A protein surface that mixes acidic side chains, exposed backbone and nonpolar patches poses a chemical problem: a binder must cover the oily parts while making up for the water it strips from the polar ones. The target here, a YopX protein domain-containing protein, presents such a surface, and a 75-residue minibinder meets it with two helices.

Target sequence, possibly a single domain: MYDRTITVFNRSGSEKNGFVWFPTIIDGVDLVVDKGAVMAKTGLSDADKANLHIRYISIEGRPLVEGKSYLLPKEWNAQTYEGKMLSITFNEGHDFFIEGEYPEEVIVEDESIYANGLLSYMKSKYDNVFKINTVGKYNLIPHFEIGGE

Starting binder: MSEREREREKLEKKIRQYRLQIVFRLFNIAKLIKFLPYSDEETRELIIEEIARLFKRVGKNIEKIEELEKELEKQ

Modelled complex:
């Protein structure tokens, strides 16, 4: 059911120069969370897992999500500051999302105000915070399928 | 620079970011409207839903700006 809201945080920058996070609130997604307790009983990973489905609209051959152009991770990272604001990516191993809307949809330009960075802060504060670990793009039924932990 | 001046600059920066978000969202709404005549019925329905969500987000941007402007007046 495409009735949930999430916020994706796209990471720009480097450990040397500091990370900058570009948030995008995405309404109308399908989110299923599998709790790690079930996995632990089988001897598999005990981490919570998320399966996130995001529909896209293709305009002139470019997928749009929340009105933003989807760019592959390297392409997104090559954008100017404003180009990053106008676009979105799903970068495996770097980007994360949370369930719900982040109250301030403002770029996090200095994550040093959070102990051990923004992702660690979010995980310590909120339940449904998932680092993106897999991304699939499907053209027949246009959507992204995103796995997170 | 005093702490009061730093706080004022933070609020003004947030207002500028929200204004930029409004401009970007309105641009994207116009882009979506442009493609309605070239889309099949299912795609048109998705476009209309997306436009509605973008307008809702513009409204929230405006509310945030109004809140921050009131906070600046108290400074």
């Amino acid at each position: 059911m495409y009735d949930r809201t999430i916020t994706v945080f796209n990471r720009s920058g480097s450990e040397k120069n500091g990370f900058v996070w570009f948030p995008t609130i995405i309404d109308g997604v399908d989110l299923v969370v599998d709790k790690g307790a079930v996995m632990a009983k089988t001897g598999l990973s005990d981490a919570d897992k998320a399966n996130l489905h995001i529909r896209y609209i293709s305009i002139e051959g470019r997928p749009l999500v929340e009105g933003k152009s989807y760019l592959l991770p390297k392409e997104w990272n090559a954008q100017t500051y404003e180009g990053k604001m106008l676009s979105i990516t799903f970068n495996e191993g770097h980007d994360f999302f949370i369930e719900g809307e982040y109250p301030e949809e403002v770029i996090v330009e200095d994550e040093s105000i959070y102990a051990n960075g923004l992702l660690s802060y979010m995980k310590s504060k909120y339940d449904n915070v998932f680092k993106i670990n897999t991304v699939g793009k499907y053209n027949l039924i246009p959507h992204f399928e995103i796995g997170g932990e | 620079m005093s702490e009061r001046e730093r706080e004022r600059e933070k609020l003004e920066k947030k207002i500028r970011q929200y204004r930029l978000q409004i401009v970007f969202r309105l641009f994207n709404i116009a882009k979506l409207i442009k493609f309605l005549p070239y889309s099949d019925e299912e795609t048109r329905e998705l476009i209309i839903e997306e436009i509605a969500r973008l307008f809702k987000r513009v409204g929230k941007n405006i509310e945030k700006i109004e809140e921050l402007e009131k906070e600046l007046e108290k400074q």

All structures and binding effects described here are predicted by computation, not measured in a laboratory. Each trial edits the working design, meaning the best binder so far.

The first trial combines K31R, I47M, E49G and R57Q. Binder Lys31 and Glu49 only graze the target, Ile47 rests on target Ile57, and Arg57 lies against target Ile25 while forming salt bridges with Asp27 and Glu101. Predicted affinity decreases. The variant cannot be placed reliably on the target; lost charge pairing is a plausible cause, but no edit is isolated.

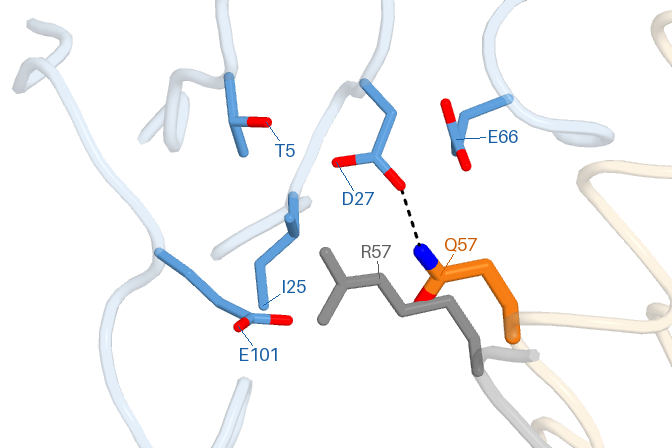
R57Q near target Ile25, Asp27 and Glu101, with the old side chain gray, the new one orange and target residues blue. Dashes in these pictures mark polar contacts in a single prediction; some don't hold up in repeat predictions, and the text doesn't count them.

Trial 2 makes R25F, E49K, R57A and K64A. Binder Arg25 pairs with target Glu105 and Arg57 with Asp27 and Glu101, while binder Glu49 and Lys64 are peripheral. The set is computed to be strongly unfavorable. No dependable binding arrangement emerges, perhaps because both helices give up an arginine that faces acidic groups.

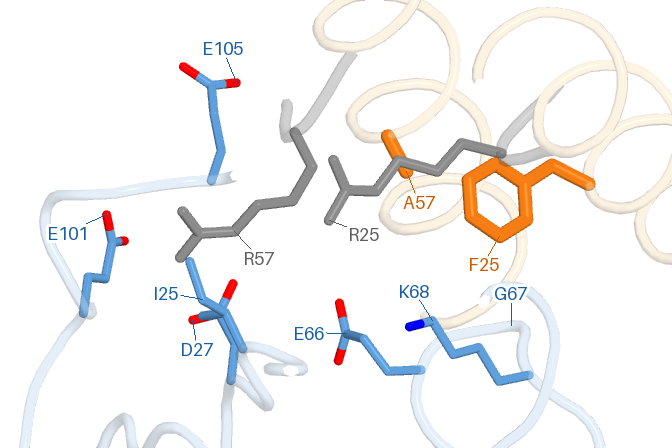
R57A and R25F near target Asp27, Glu101 and Glu105.

In trial 3, R57N alone replaces the arginine that reaches target Ile25, Asp27 and Glu101. It comes out behind in the prediction, again with uncertain placement. Asparagine is short and neutral, so the arginine probably contributes through its reach, its charge or both.

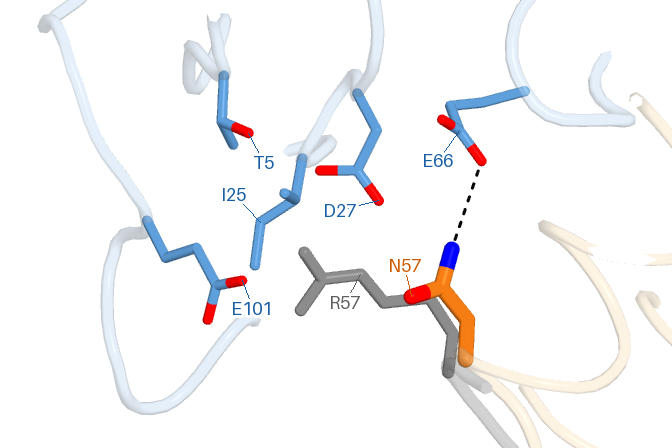
R57N beside target Ile25, Asp27 and Glu101.

Trial 4, L32V, shortens a first-helix leucine that brushes target Leu64. The prediction is essentially unchanged, and the starting binder remains the working design. Valine only skims target Ile59 and Leu64, which suggests that one marginal contact has replaced another.

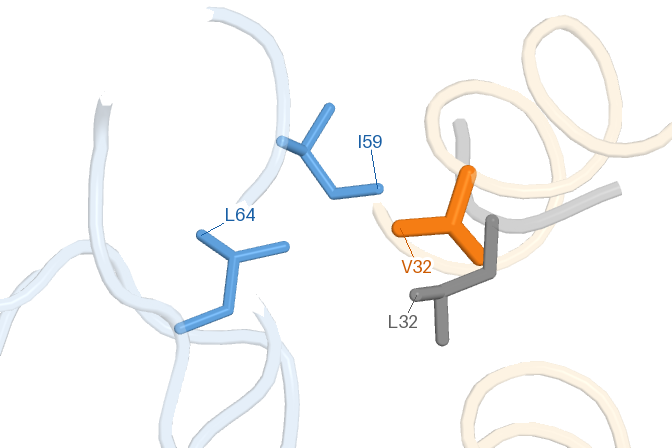
L32V beside target Ile59 and Leu64.

Trial 5 brings together K13R, F24N, L32W and E50Y. Binder Lys13 pairs with target Glu109, Phe24 covers target Met85 and Leu86, Leu32 lies near target Leu64, and Glu50 hydrogen-bonds to the backbone of target Glu66 and Gly67. The modelled interface deteriorates. Arg13 and Tyr50 preserve the polar links and Trp32 reaches target Ile57, Ile59 and Leu64, but Asn24 loses Met85. Putting a small polar group on a nonpolar patch may outweigh the added packing.

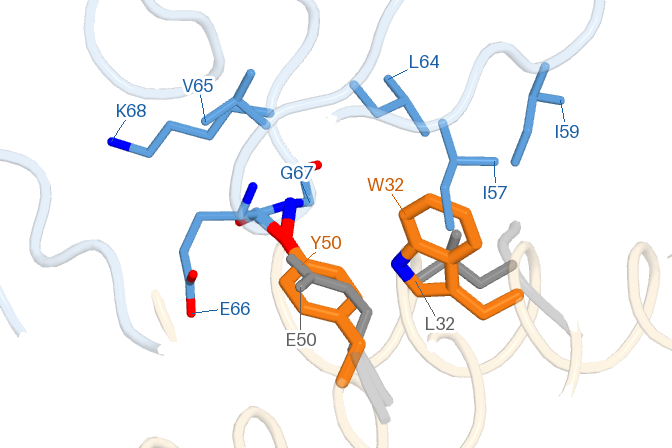
E50Y and L32W with target Ile57, Ile59, Leu64, Glu66 and Gly67.

Trial 6, K14Y, replaces a first-helix lysine that forms a salt bridge with target Glu104. Predicted affinity increases, and the edit enters the working design. Tyr14 settles against target Val106, as does binder Gln17. An exposed salt bridge competes with water, so covering the valine may be worth more.

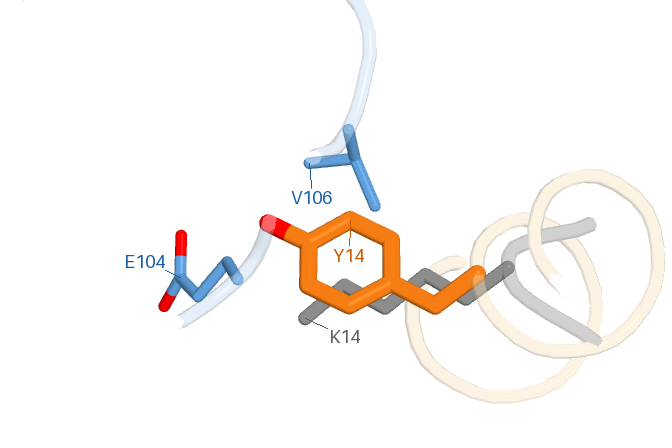
K14Y with target Glu104 and Val106.

Trial 7 applies N28I, R53E, R57S and N61D. Binder Asn28 bonds to the backbone of target Gly67, Arg53 pairs with target Glu66, Arg57 holds its acidic partners, and Asn61 grazes target Glu105. The variant falls far behind in the prediction and has no trustworthy bound position. Removing positive charges while adding negative ones likely sets the second helix against an acidic surface.

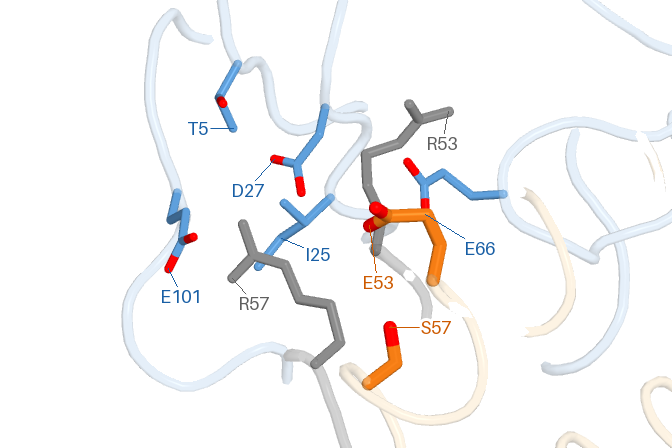
R57S and R53E near target Asp27, Glu66 and Glu101.

Trial 8 makes Y14L, F24M, R25K and E50N. Binder Tyr14 touches target Val106, Phe24 covers Met85 and Leu86, and Arg25 pairs with Glu105. Binder Glu50 bonds to the target backbone at Glu66 and Gly67, close to the negative charge of Glu66. The modelled interface improves greatly, and all four edits are carried forward. Asn50 keeps the backbone bonds without the charge, Met24 extends its reach to target Glu82, Lys25 retains the salt bridge, and Leu14 makes little contact. Relief of repulsion and a more adaptable fit at position 24 are plausible contributors, though their effects cannot be separated.

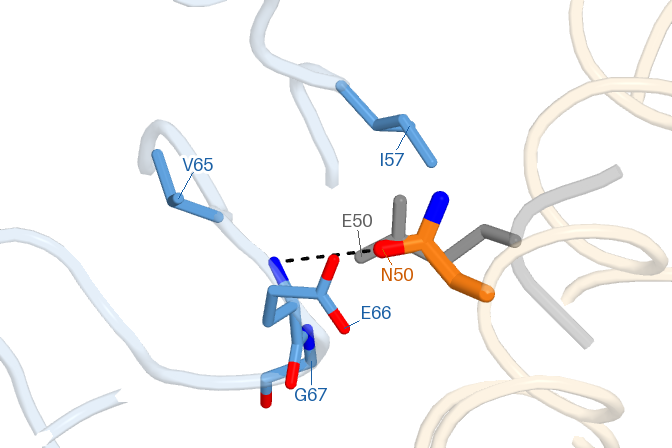
E50N beside target Ile57, Glu66 and Gly67.

In trial 9, Q21I replaces a first-helix glutamine that leans on target Met85 and bonds to the backbone of Glu105. The edit is computed to be unfavorable. Ile21 contacts target Glu105 and Val106, but its side chain cannot hydrogen-bond, and binder Asn28 and Asn50 also lose their bonds to target Gly67. Nonpolar contact seems a poor substitute here.

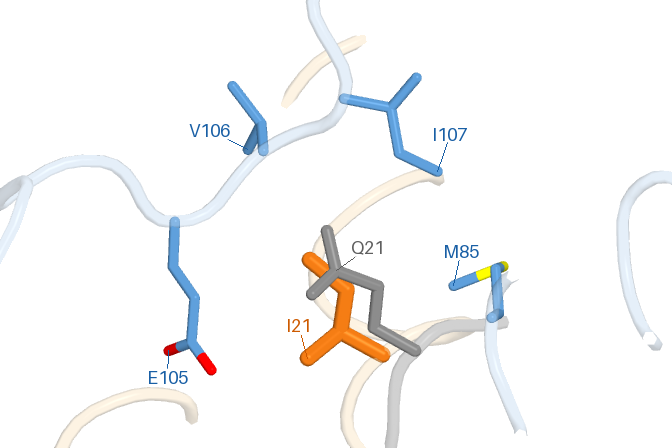
Q21I among target Met85, Glu105 and Val106.

Trial 10 combines L20I, E49I, R53E and N61E. Binder Leu20 nestles among target Tyr81, Glu82 and Met85, Glu49 skims target Arg55, Arg53 pairs with target Glu66, and Asn61 bonds to target Glu105. Predicted affinity decreases sharply. Ile20 retains only Met85, Ile49 and Glu61 find no lasting partner, and Glu53 faces the like charge of Glu66. Repulsion and thinner packing probably both contribute.

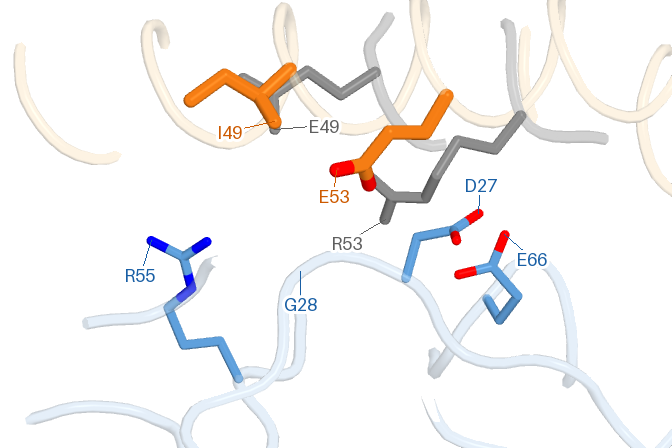
R53E and E49I near target Asp27, Arg55 and Glu66.

Trial 11, N28L, changes the first-helix asparagine that touches target Gly67 and bonds to its backbone. Predicted affinity holds about level, so the edit is not kept. Leucine spreads across target Gly67, Lys68 and Leu86, apparently offsetting the lost hydrogen bond and some packing lost elsewhere.

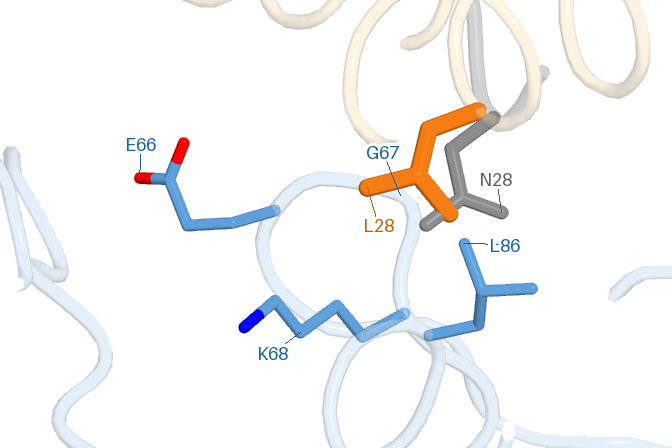
N28L with target Gly67, Lys68 and Leu86.

Trial 12, F35L, removes a first-helix ring that lies on target Ile59 and Glu60. The modelled interface deteriorates markedly. Leu35 reaches only Ile59, and binder Asn50 loses its bond to target Gly67. A broad aromatic side chain may be needed to seat this end of the helix.

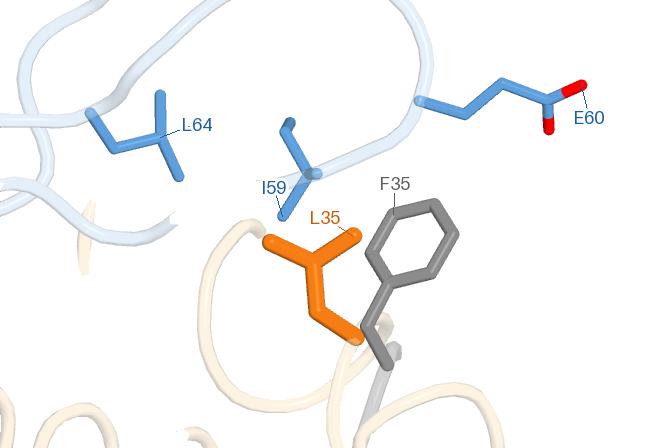
F35L beside target Ile59 and Glu60.

Trial 13 introduces L32F, F35Y, I47K and R57E. Binder Leu32 now touches target Gly67, Phe35 covers target Ile59 and Glu60, Ile47 meets target Ile57, and Arg57 pairs with target Glu101. Together the edits are computed to be highly unfavorable. With placement uncertain, new contacts cannot be read, but the charge reversal at binder position 57 is a reasonable suspect given trial 3.

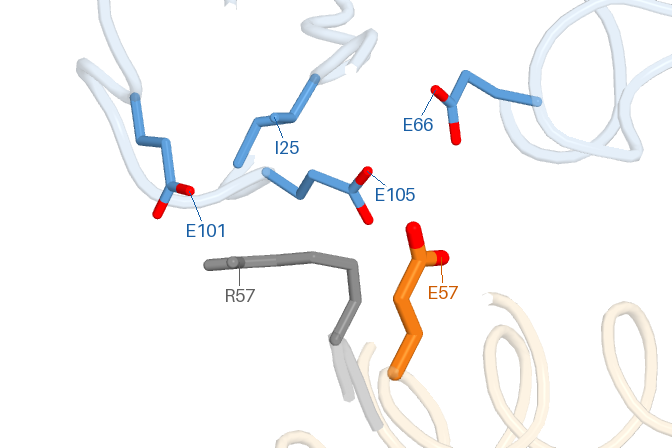
R57E near target Ile25, Glu66 and Glu101.

Trial 14 makes Q21E, F35M, L46V and R57M. Binder Gln21 bonds to the backbone of target Glu105 and Leu46 rests on target Ile57, while Phe35 and Arg57 sit as just described. This variant comes out far behind in the prediction. The binder shifts, Met35 and Val46 nearly lose contact, Met57 meets target Glu66 without a salt bridge, and Glu21 lies near the like-charged Glu105. Several anchors appear to weaken at once.

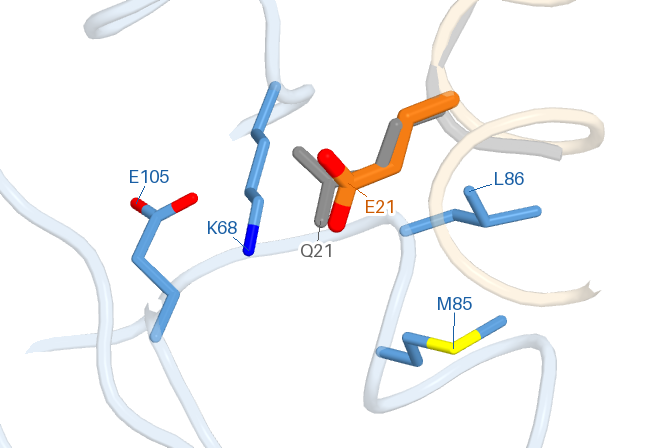
Q21E near target Met85 and Glu105, with the old binder laid onto the new pose.

Trial 15 applies Y18N, L20Y, E49I and R53K. Binder Tyr18 lies on target Glu104 and bonds to its backbone, Leu20 occupies the patch around target Met85, Glu49 is peripheral, and Arg53 pairs with target Glu66. There is a large decrease in predicted affinity. Tyr20 adds a hydrogen bond to target Glu82 and Lys53 keeps the salt bridge, but Asn18 scarcely reaches Glu104. The missing ring may be responsible, or the bulkier Tyr20 may disturb its binder neighbours Gln21 and Met24, which both lose contacts.

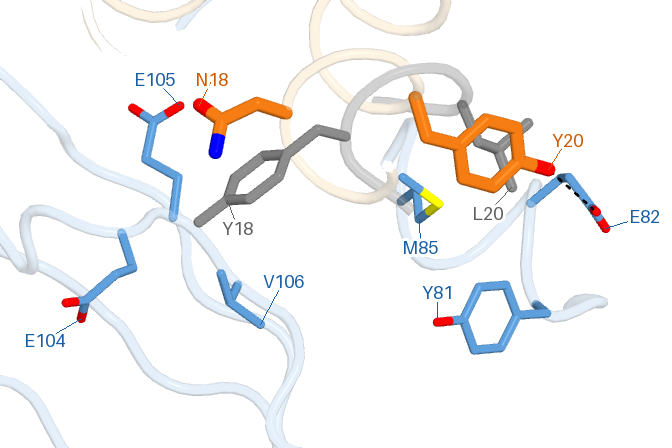
L20Y and Y18N with target Tyr81, Glu82, Met85 and Glu104.

Trial 16 combines K13R, Q17Y, Y18H and L54R. Binder Lys13 pairs with target Glu109, Gln17 bonds to the backbone of target Ile107, Tyr18 holds target Glu104, and Leu54 grazes target Glu66 and Gly67. The modelled interface deteriorates severely. Arg54 gains salt bridges to target Glu66 and Glu105, though near the positive Lys68, while the other three positions lose their polar links. The new charge pairs seemingly cannot repay a looser hold on that target loop.

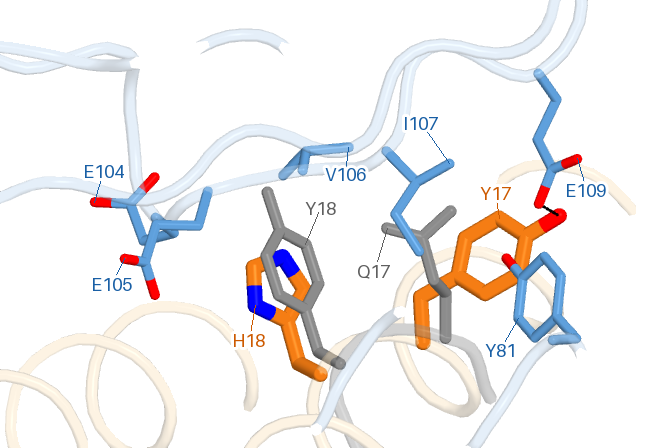
Q17Y and Y18H with target Tyr81, Glu104, Val106 and Ile107.

Trial 17 makes Y18F, N28L, F35Y and V58I. Binder Tyr18 and Asn28 bond to the target backbone at Glu104 and Gly67 respectively, Phe35 covers target Ile59 and Glu60, and Val58 has no regular partner. The set is computed to be favorable and joins the working design. Phe18 spans target Glu104 and Val106, Leu28 covers Gly67, Lys68 and Leu86, and Tyr35 keeps its packing while hydrogen-bonding to Glu60. Ile58 still makes no lasting contact. Since N28L alone is about neutral, the gain may come from the aromatic edits or from the combination.

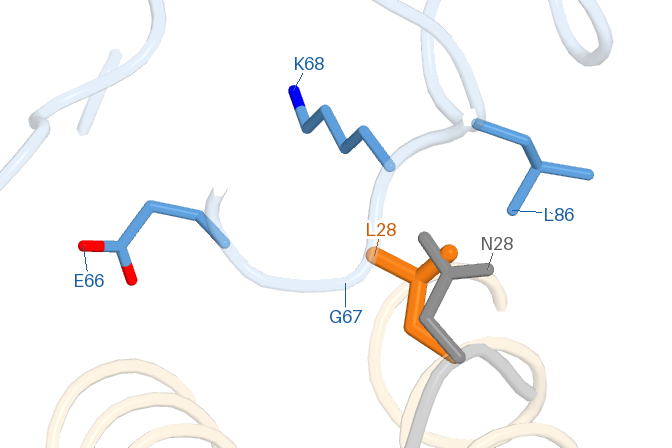
N28L against target Gly67, Lys68 and Leu86.

Trial 18, F18M, exchanges the ring lying on target Glu104 and Val106 for a flexible chain. The prediction hardly moves, and Phe18 stays. Methionine touches the same residues, suggesting that nonpolar bulk matters more here than aromaticity.

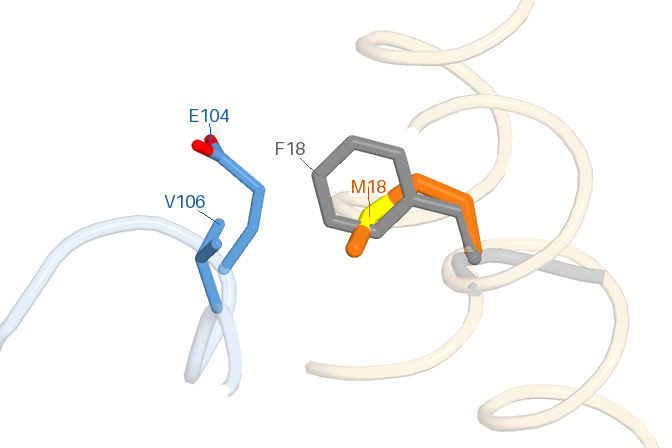
F18M beside target Glu104 and Val106.

The best design overall is that of trial 17, which comes out far ahead of the start in the prediction. It carries K14L, Y18F, F24M, R25K, N28L, F35Y, E50N and V58I.

Final binder: MSEREREREKLEKLIRQFRLQIVMKLFLIAKLIKYLPYSDEETRELIIENIARLFKRIGKNIEKIEELEKELEKQ

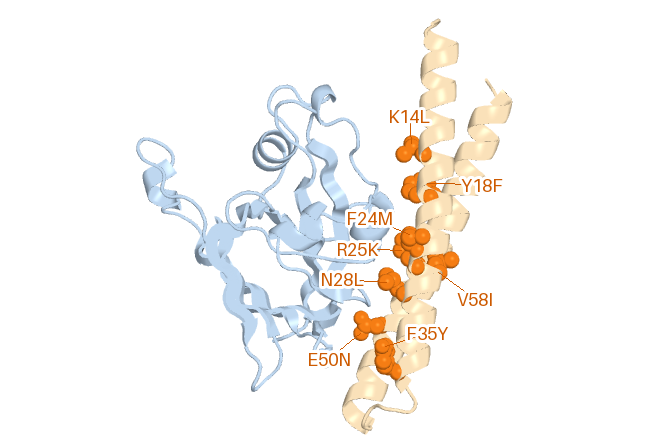
The final complex, with the target pale blue, the binder pale orange and side chains that differ from the start as orange spheres.

On the binder's first helix, the predictions favor nonpolar coverage interleaved with polar anchors. Position 18 accepts phenylalanine or methionine over target Val106, Leu20 and Met24 cover the patch around target Met85, and position 28 takes leucine or asparagine. Position 35 does best with an aromatic ring across target Ile59 and Glu60. Among these, binder Gln17 and Gln21 hydrogen-bond to the target's loop backbone, and a positive residue at 25 pairs with target Glu105. On the second helix, the predictions favor Leu46 against target Ile57, a neutral amide at 50, and arginines at 53 and 57 facing target Asp27 and Glu66.

The clearest things to avoid, each supported by a single edit, are trading binder Gln21 for a branched nonpolar residue, shrinking the ring at 35 to leucine, and making position 57 short and neutral. The combined edits also argue, less directly, against small polar residues at binder positions 18 and 24, and against negative charge at 21, 50, 53 or 57, where the target's own acidic groups lie close by.